The binder covers a stretch of ClpS, the adaptor protein of the ATP-dependent Clp protease, where a helix, neighboring strands and several loops form one surface. This ClpS comes from Actinomycetaceae, and the design is a helical minibinder of 83 residues.

Target sequence: MSGVPVTAKNPNVGTVKASVPRWNLIVWDDPINSLDYIAEVLHRHFGYPRPTCEALTLQVHSDGKAIIATGLRERVEADLQTLHDYGVQSTLERVT

Starting binder: GPEEKKYATIAIFMAQFYPYWQGARQGEVNPQLARELIDSVDGVSLDDPIVKEILKEYNNPEFEESFKAFVKAAKEERAKEAQ

Co-folded model of the target and the binder:
Amino acid sequence: MSGVPVTAKNPNVGTVKASVPRWNLIVWDDPINSLDYIAEVLHRHFGYPRPTCEALTLQVHSDGKAIIATGLRERVEADLQTLHDYGVQSTLERVT
Amino acid sequence: GPEEKKYATIAIFMAQFYPYWQGARQGEVNPQLARELIDSVDGVSLDDPIVKEILKEYNNPEFEESFKAFVKAAKEERAKEAQ
């Protein structure tokens, strides 16, 4: 299988947990920003494909929030600061 | 309607997979995100024309190959859990 692991035992889960914590960047629905604006911010900042940006924005609207990025704290904190600069309601949460 | 809801379900699943895939390519596997994707994979069929349509918009053979492999493996995991 090329690429991405999927398994009940996930051979990397224990290794990842033992090395460094990972963090999720959460974007929240908000009454100020249009869906088109949120999608454009995601495209501009993350470089995600347009269909990805549109679908994530739909999830934010329909579910109230979506995980937009995941990774090491320093990277996700920088993403958070940029989203805040754009006026996008966003927070961090530690991967458990 | 129902067709628009099916489209949204598939599009959102694929979009949730994208950051997981990006991380996994760099050795940063997120098991929480993998679990969430596995839990929602039942709503996605690789034979669905909507899946084919959205993958065409991505225009990314590496992503498409990885997505298909992930869905197959995730459905196998779901089947084992249902036993």

All structures and outcomes here are computed rather than measured. Each variant is made from the running best, initially the starting binder, and ranked against it.

We begin with Q26R, in helix 1 of the binder, where the glutamine has no lasting contact with the target. In predicted binding, the advantage goes to the variant by a wide margin. The arginine hydrogen-bonds to the backbone of target T70 and lies against target R75, despite their like charges. The pose shifts, and binder E28 trades its salt bridge with target R22 for one with R75. The new bond and the repositioning may both help in this particular sequence. Q26R is carried forward.

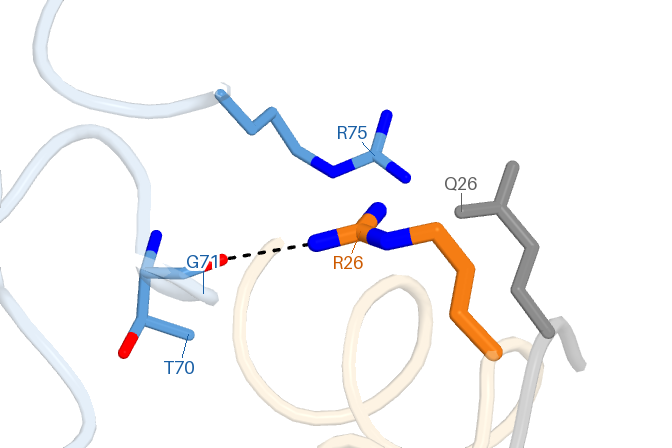
Q26R is shown with the old side chain in gray, the new one in orange, and target T70, G71 and R75 in blue. Here and below, any dashes link polar atoms that lie close in one sampled model; only those that persist from model to model count as bonds in the text.

G23A replaces a helix 1 glycine that has no steady partner on the target. Binding is predicted to improve relative to the running best. The added methyl group rests on target T70. It probably fills a small gap, and alanine may also steady the helix, since it favors that conformation more than glycine does. The running best becomes Q26R+G23A.

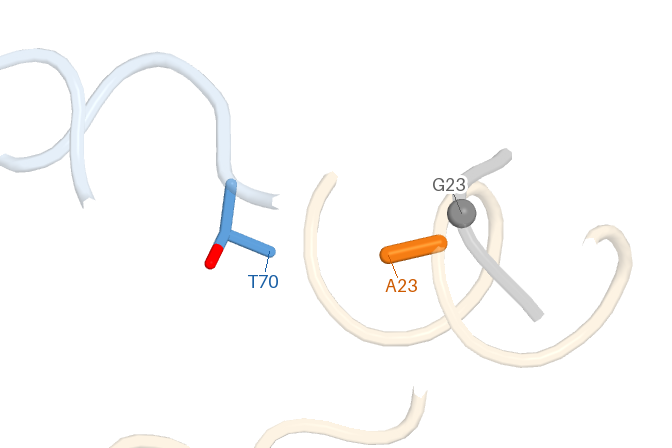
G23A is shown with target T70.

P19V changes a helix 1 proline that sits against target I68. In the prediction, this edit renders the binder stickier toward the target. Valine keeps I68 and also reaches target Y48, L56 and A69. As the pose shifts, binder Q16 gains a hydrogen bond to the backbone of target I67, while binder A15 leaves target A55. The branched side chain likely suits this hydrophobic patch between helix and strand, and valine also has the backbone NH that proline lacks. The running best is now Q26R+G23A+P19V.

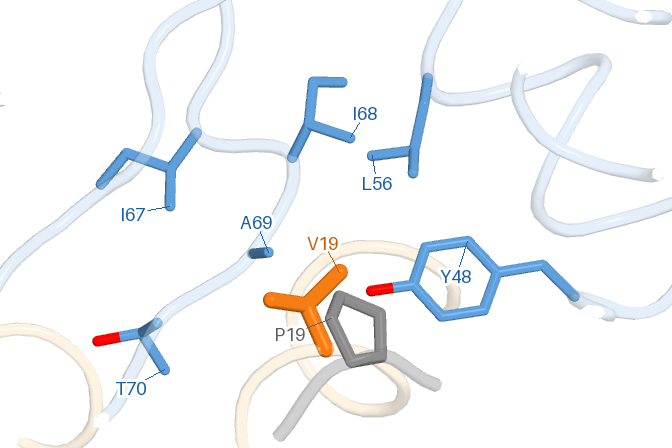
P19V is shown with target Y48, L56 and I67 through T70.

Y58R acts on helix 3, where the tyrosine lies across target P49, P51 and T52 and hydrogen-bonds to T52. Introducing it greatly decreases the binder's predicted affinity. The variant cannot be placed reliably on the target, so its contacts are unknown. Aromatic rings stack well on prolines, and a flexible, charged side chain is probably a poor substitute. Y58 stays.

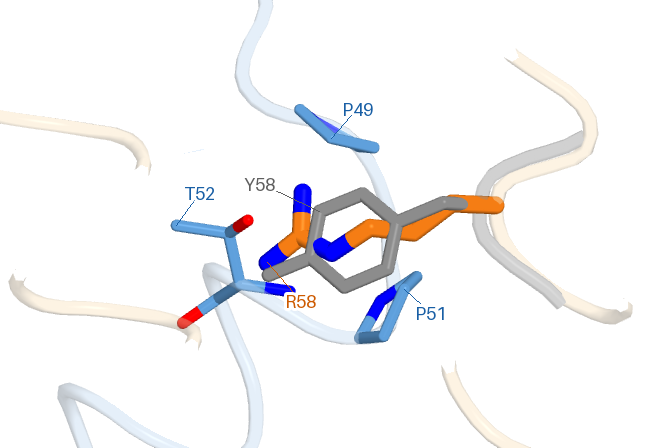
Y58R, laid onto the earlier design's pose, is shown with target P49, P51 and T52.

R25K exchanges one positive residue for another in helix 1, where the arginine makes no persistent target contact. It would seem to leave predicted affinity about where it was. Lysine finds no partner either, which may explain the tie. A tied variant does not replace the running best, so R25 stays.

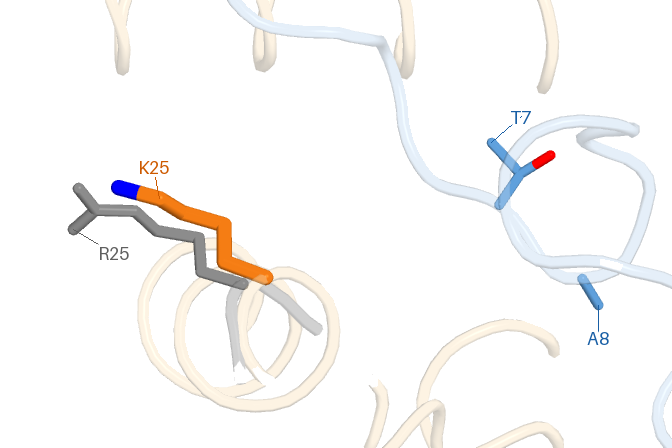
R25K is shown with target T7 and A8.

E57V replaces a helix 3 glutamate that leans on target P51. Here predicted binding strongly favors the running best. Valine still touches P51, but the binder adopts a different pose. That local contact does not explain the loss, though removing the charge or putting a beta-branched residue in this helix could contribute. The edit is dropped.

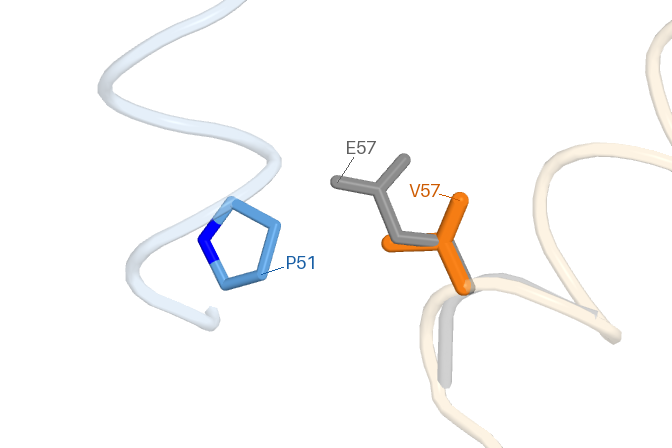
E57V is shown with target P51, with the old binder laid onto the new pose.

V29A lies in the binder loop after helix 1, where the valine's backbone hydrogen-bonds to target R22. Computed binding is essentially unchanged. Alanine keeps that bond, as one might expect of an interaction that needs no side chain. The backbone of binder E28 also bonds to R22, and binder N30 settles against target T70, without evident benefit. V29 stays.

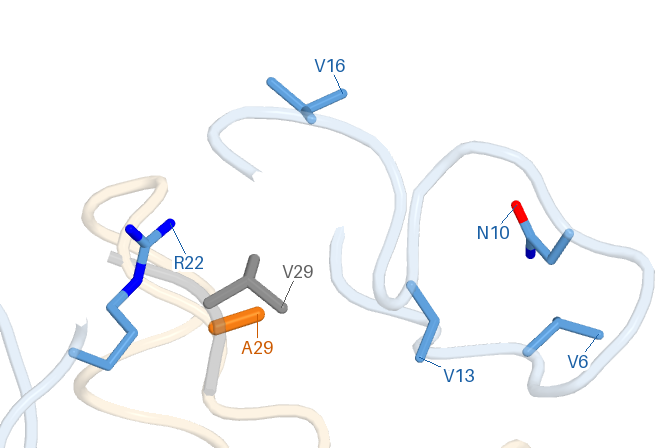
V29A is shown with target V6, N10, V13, V16 and R22.

R26V removes the binder arginine that bonds to the backbone of target T70 and lies against target R75. The modelled binder is about as sticky as before. Valine makes no steady contact, binder V19 loses target Y48 and A69, and binder E28 loses its bond to the backbone of target L72. In exchange, E28 forms a salt bridge with target R22, and binder N30 rests on T70. These changes may offset each other. R26 is retained.

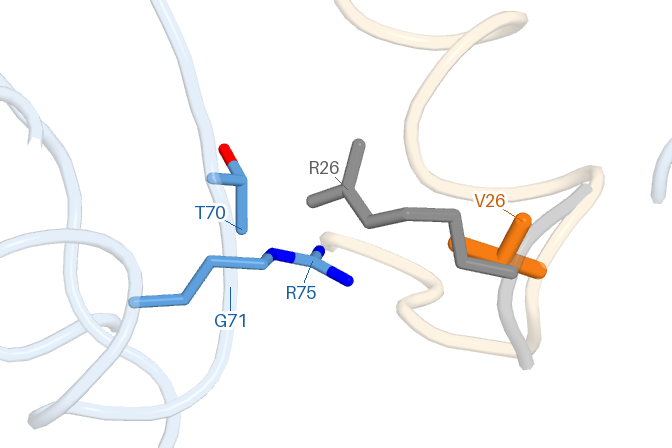
R26V is shown with target T70, G71 and R75.

Y18H alters a helix 1 tyrosine that contacts target Y48, P49 and T52. Introducing histidine leaves predicted affinity practically unchanged. It touches the same residues, which suggests that a smaller, more polar ring can cover this patch too. The running best keeps Y18.

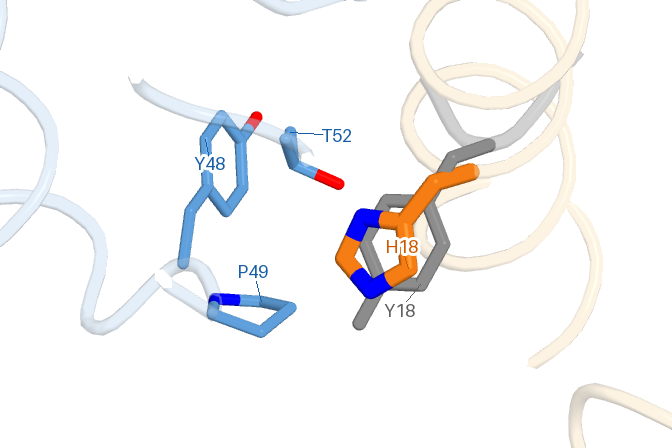
Y18H is shown with target Y48, P49 and T52.

W21Y replaces a helix 1 tryptophan with no stable hold on the target. Expected affinity appears to stay where it was. Tyrosine has no hold either, so ring size probably matters little here. Elsewhere, binder E57 slips off target P51 at no apparent cost. The edit is not kept.

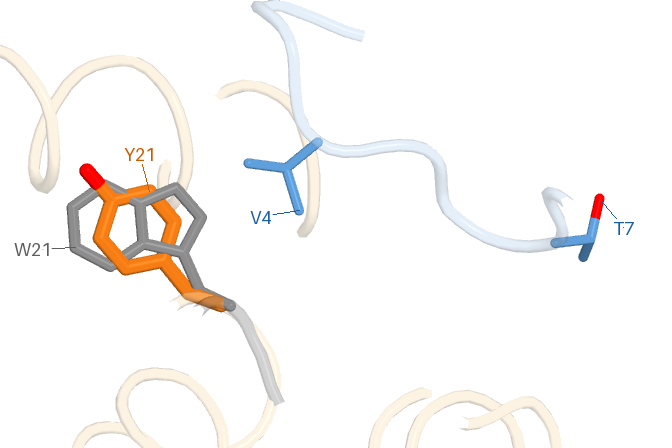
W21Y is shown with target V4 and T7.

L33Q puts a polar side chain in helix 2, where the leucine meets target I67. Against the running best, predicted binding is a tie. Glutamine only grazes target I67 and T70, while the backbone of binder E28 bonds to target R22 and binder V29 reaches target V16. Either the leucine contributes little or the loop contacts compensate. L33 stays.

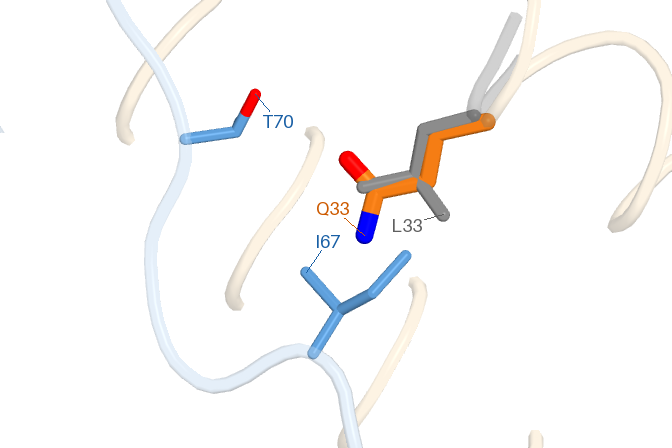
L33Q is shown with target I67 and T70.

E65K reverses a charge in helix 4, at a position with no steady target contact in the running best. The prediction is for roughly unchanged binding. Lysine is likewise unengaged, but the pose shifts. Binder E28 leaves target L72 and R75 for R22, and binder N30 packs against target T70 and V95. The loop seems to have alternative arrangements of similar worth. E65 stays.

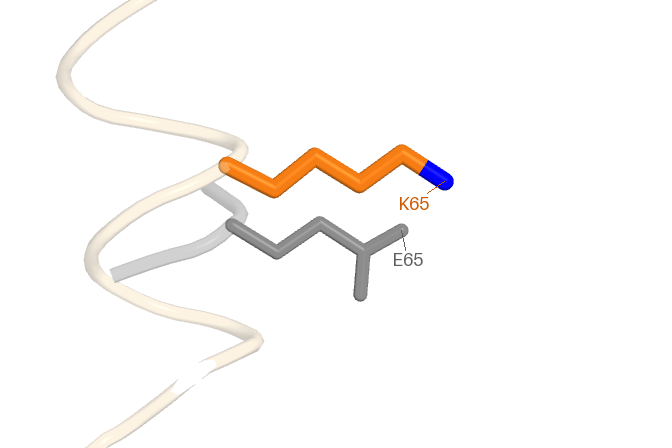
E65K is shown, with no target residue close enough to be drawn.

A69W enlarges an alanine in the binder's helix 4 that has no regular target partner. As modelled, it makes the binder neither appreciably more nor less sticky. Tryptophan reaches target V6, and the pose shifts. Binder G27 and E28 engage target R22 and binder N30 rests on target T70, but E28 loses its bonds to target L72 and R75, and binder V29 its bond to R22. Gains and losses plausibly cancel, and the alanine stays.

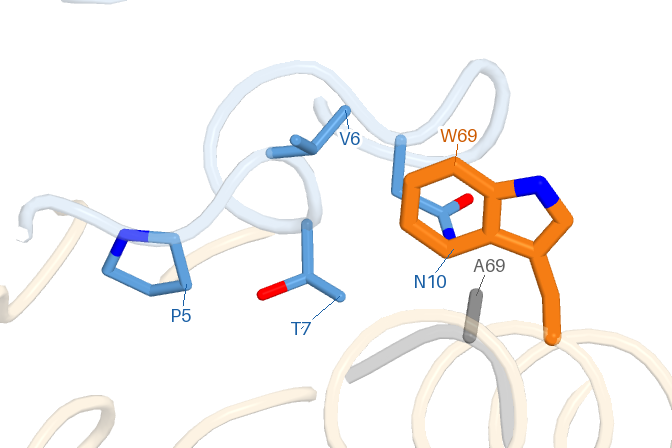
A69W is shown with target P5, V6, T7 and N10.

R26E reverses the charge of the binder arginine that contacts target R75 and the backbone of T70. Introducing it has little effect on predicted affinity. Glutamate forms a salt bridge with R75, binder E28 forms one with target R22, and binder N30 packs against T70. However, binder V19 loses target Y48 and A69, and binder A23 loses T70. Better charge pairing may come at the price of helix 1 packing. R26 stays.

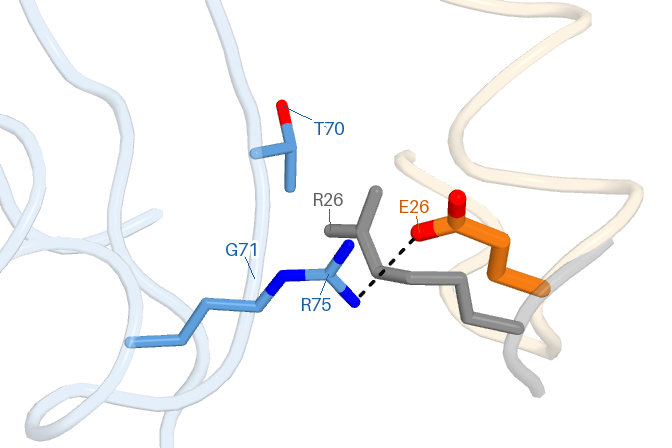
R26E is shown with target T70, G71 and R75.

R26Q restores the starting glutamine in place of the arginine that touches target T70 and R75. This would seem to leave computed affinity much as it was. Glutamine only brushes R75, and the surrounding contacts rearrange as they do with valine. Thus the arginine's large early advantage does not carry over to this sequence, perhaps because binder V19 and A23 now seat the helix without it. An edit's value can depend on its neighbors. The running best is unchanged.

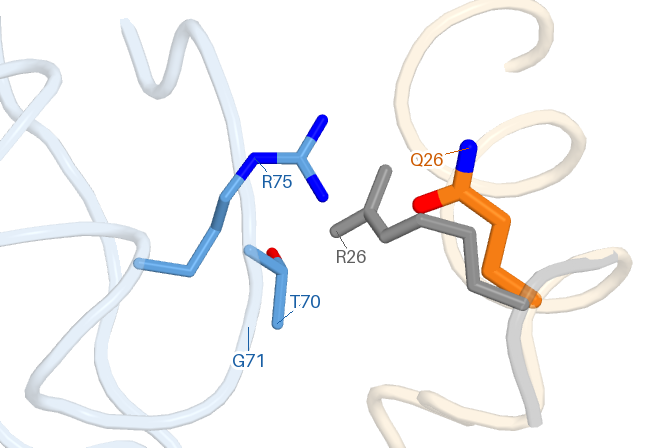
R26Q is shown with target T70, G71 and R75.

A15Y places an aromatic ring in helix 1, where alanine rests on target T52 and L56. The predicted advantage lies heavily with the running best. No dependable pose emerges for the variant. The likely cause is crowding, since a space that fits a methyl group between two helices may have no room for tyrosine. A15 stays.

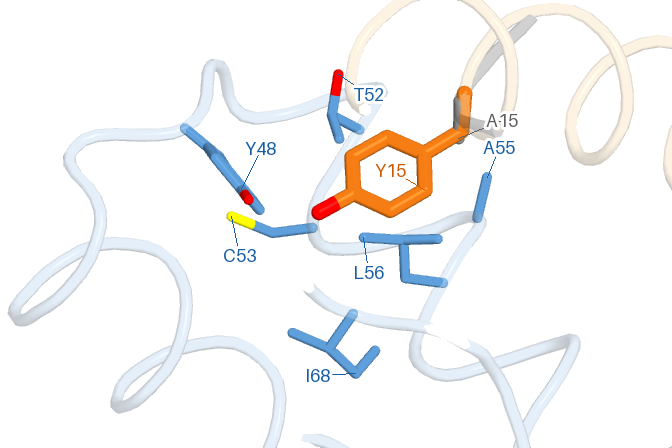
A15Y, laid onto the earlier design's pose, is shown with target Y48, T52, C53, A55 and L56.

E28D shortens the binder loop glutamate that lies on target G71 and L72, bonds to the L72 backbone and pairs with target R75. Predicted binding is about level with the running best. In a shifted pose, aspartate keeps G71 and forms its salt bridge with target R22. Binder G27 takes over from V29 in bonding to R22, and binder N30 packs against target T70 and V95 as binder Q32 leaves V95. Either target arginine apparently serves as a partner. E28 stays.

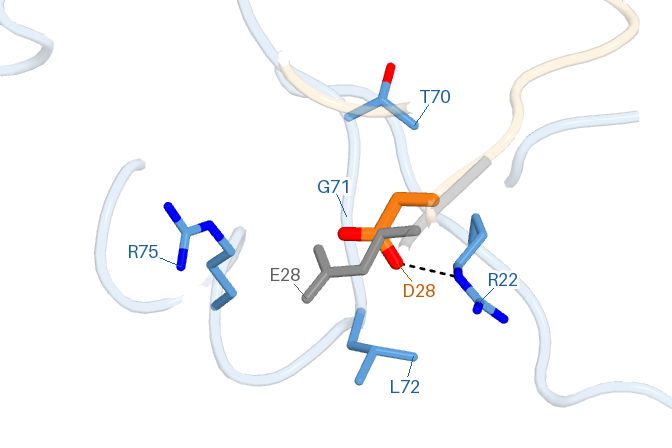
E28D is shown with target R22, T70, G71, L72 and R75.

R25A trims the helix 1 arginine that has no lasting target contact. The binder is predicted to be about equally sticky. The pose shifts, but alanine makes no steady contact either. Together with the lysine variant, this suggests that neither length nor positive charge is needed here. The edit is not carried forward.

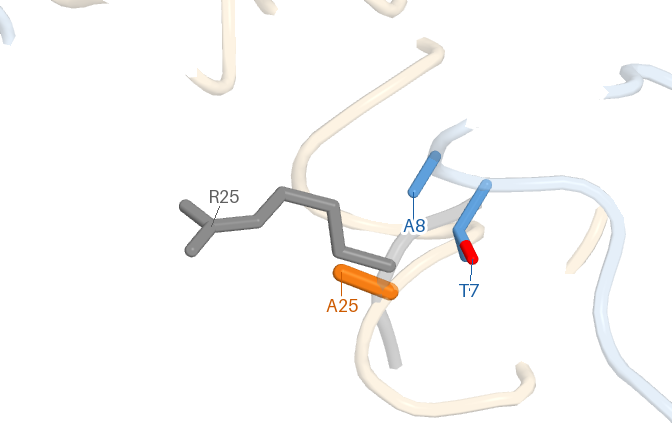
R25A is shown with target T7 and A8.

The best design overall is Q26R+G23A+P19V, which ranks far above the start in predicted binding and has a confidently modelled interface.

Final binder: GPEEKKYATIAIFMAQFYVYWQAARRGEVNPQLARELIDSVDGVSLDDPIVKEILKEYNNPEFEESFKAFVKAAKEERAKEAQ

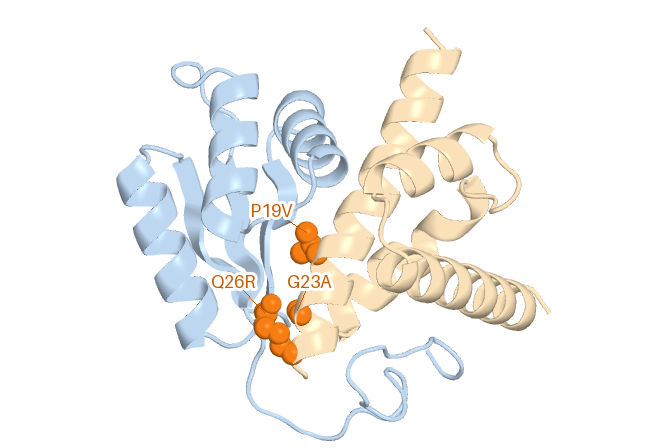
The whole final complex is shown with the target in pale blue, the binder in pale orange, and the side chains changed by Q26R+G23A+P19V as orange spheres.

For this target, the predictions favor a closely fitted helix 1. Binder position 19 does better with valine than proline against target Y48, L56, I68 and A69, and position 23 with alanine than glycine against target T70. Binder position 15 favors a small side chain, while 18 accepts either a tyrosine or a histidine ring. In helix 3, the predictions favor Y58 over target P49, P51 and T52, with glutamate beside it at 57. Binder I12, Q16, N30 and Q32 add packing and hydrogen bonds, although no variant tests them.

The edge of the interface is more forgiving. Arginine at binder position 26 helps the starting sequence greatly, but with V19 and A23 present, valine, glutamate and glutamine do about as well. Either acidic residue at binder position 28 finds a target arginine, and the edits at 21, 25, 29, 33, 65 and 69 make little difference. What the predictions disfavor most is a bulky ring at binder position 15, valine at 57, and arginine in place of the aromatic ring at 58.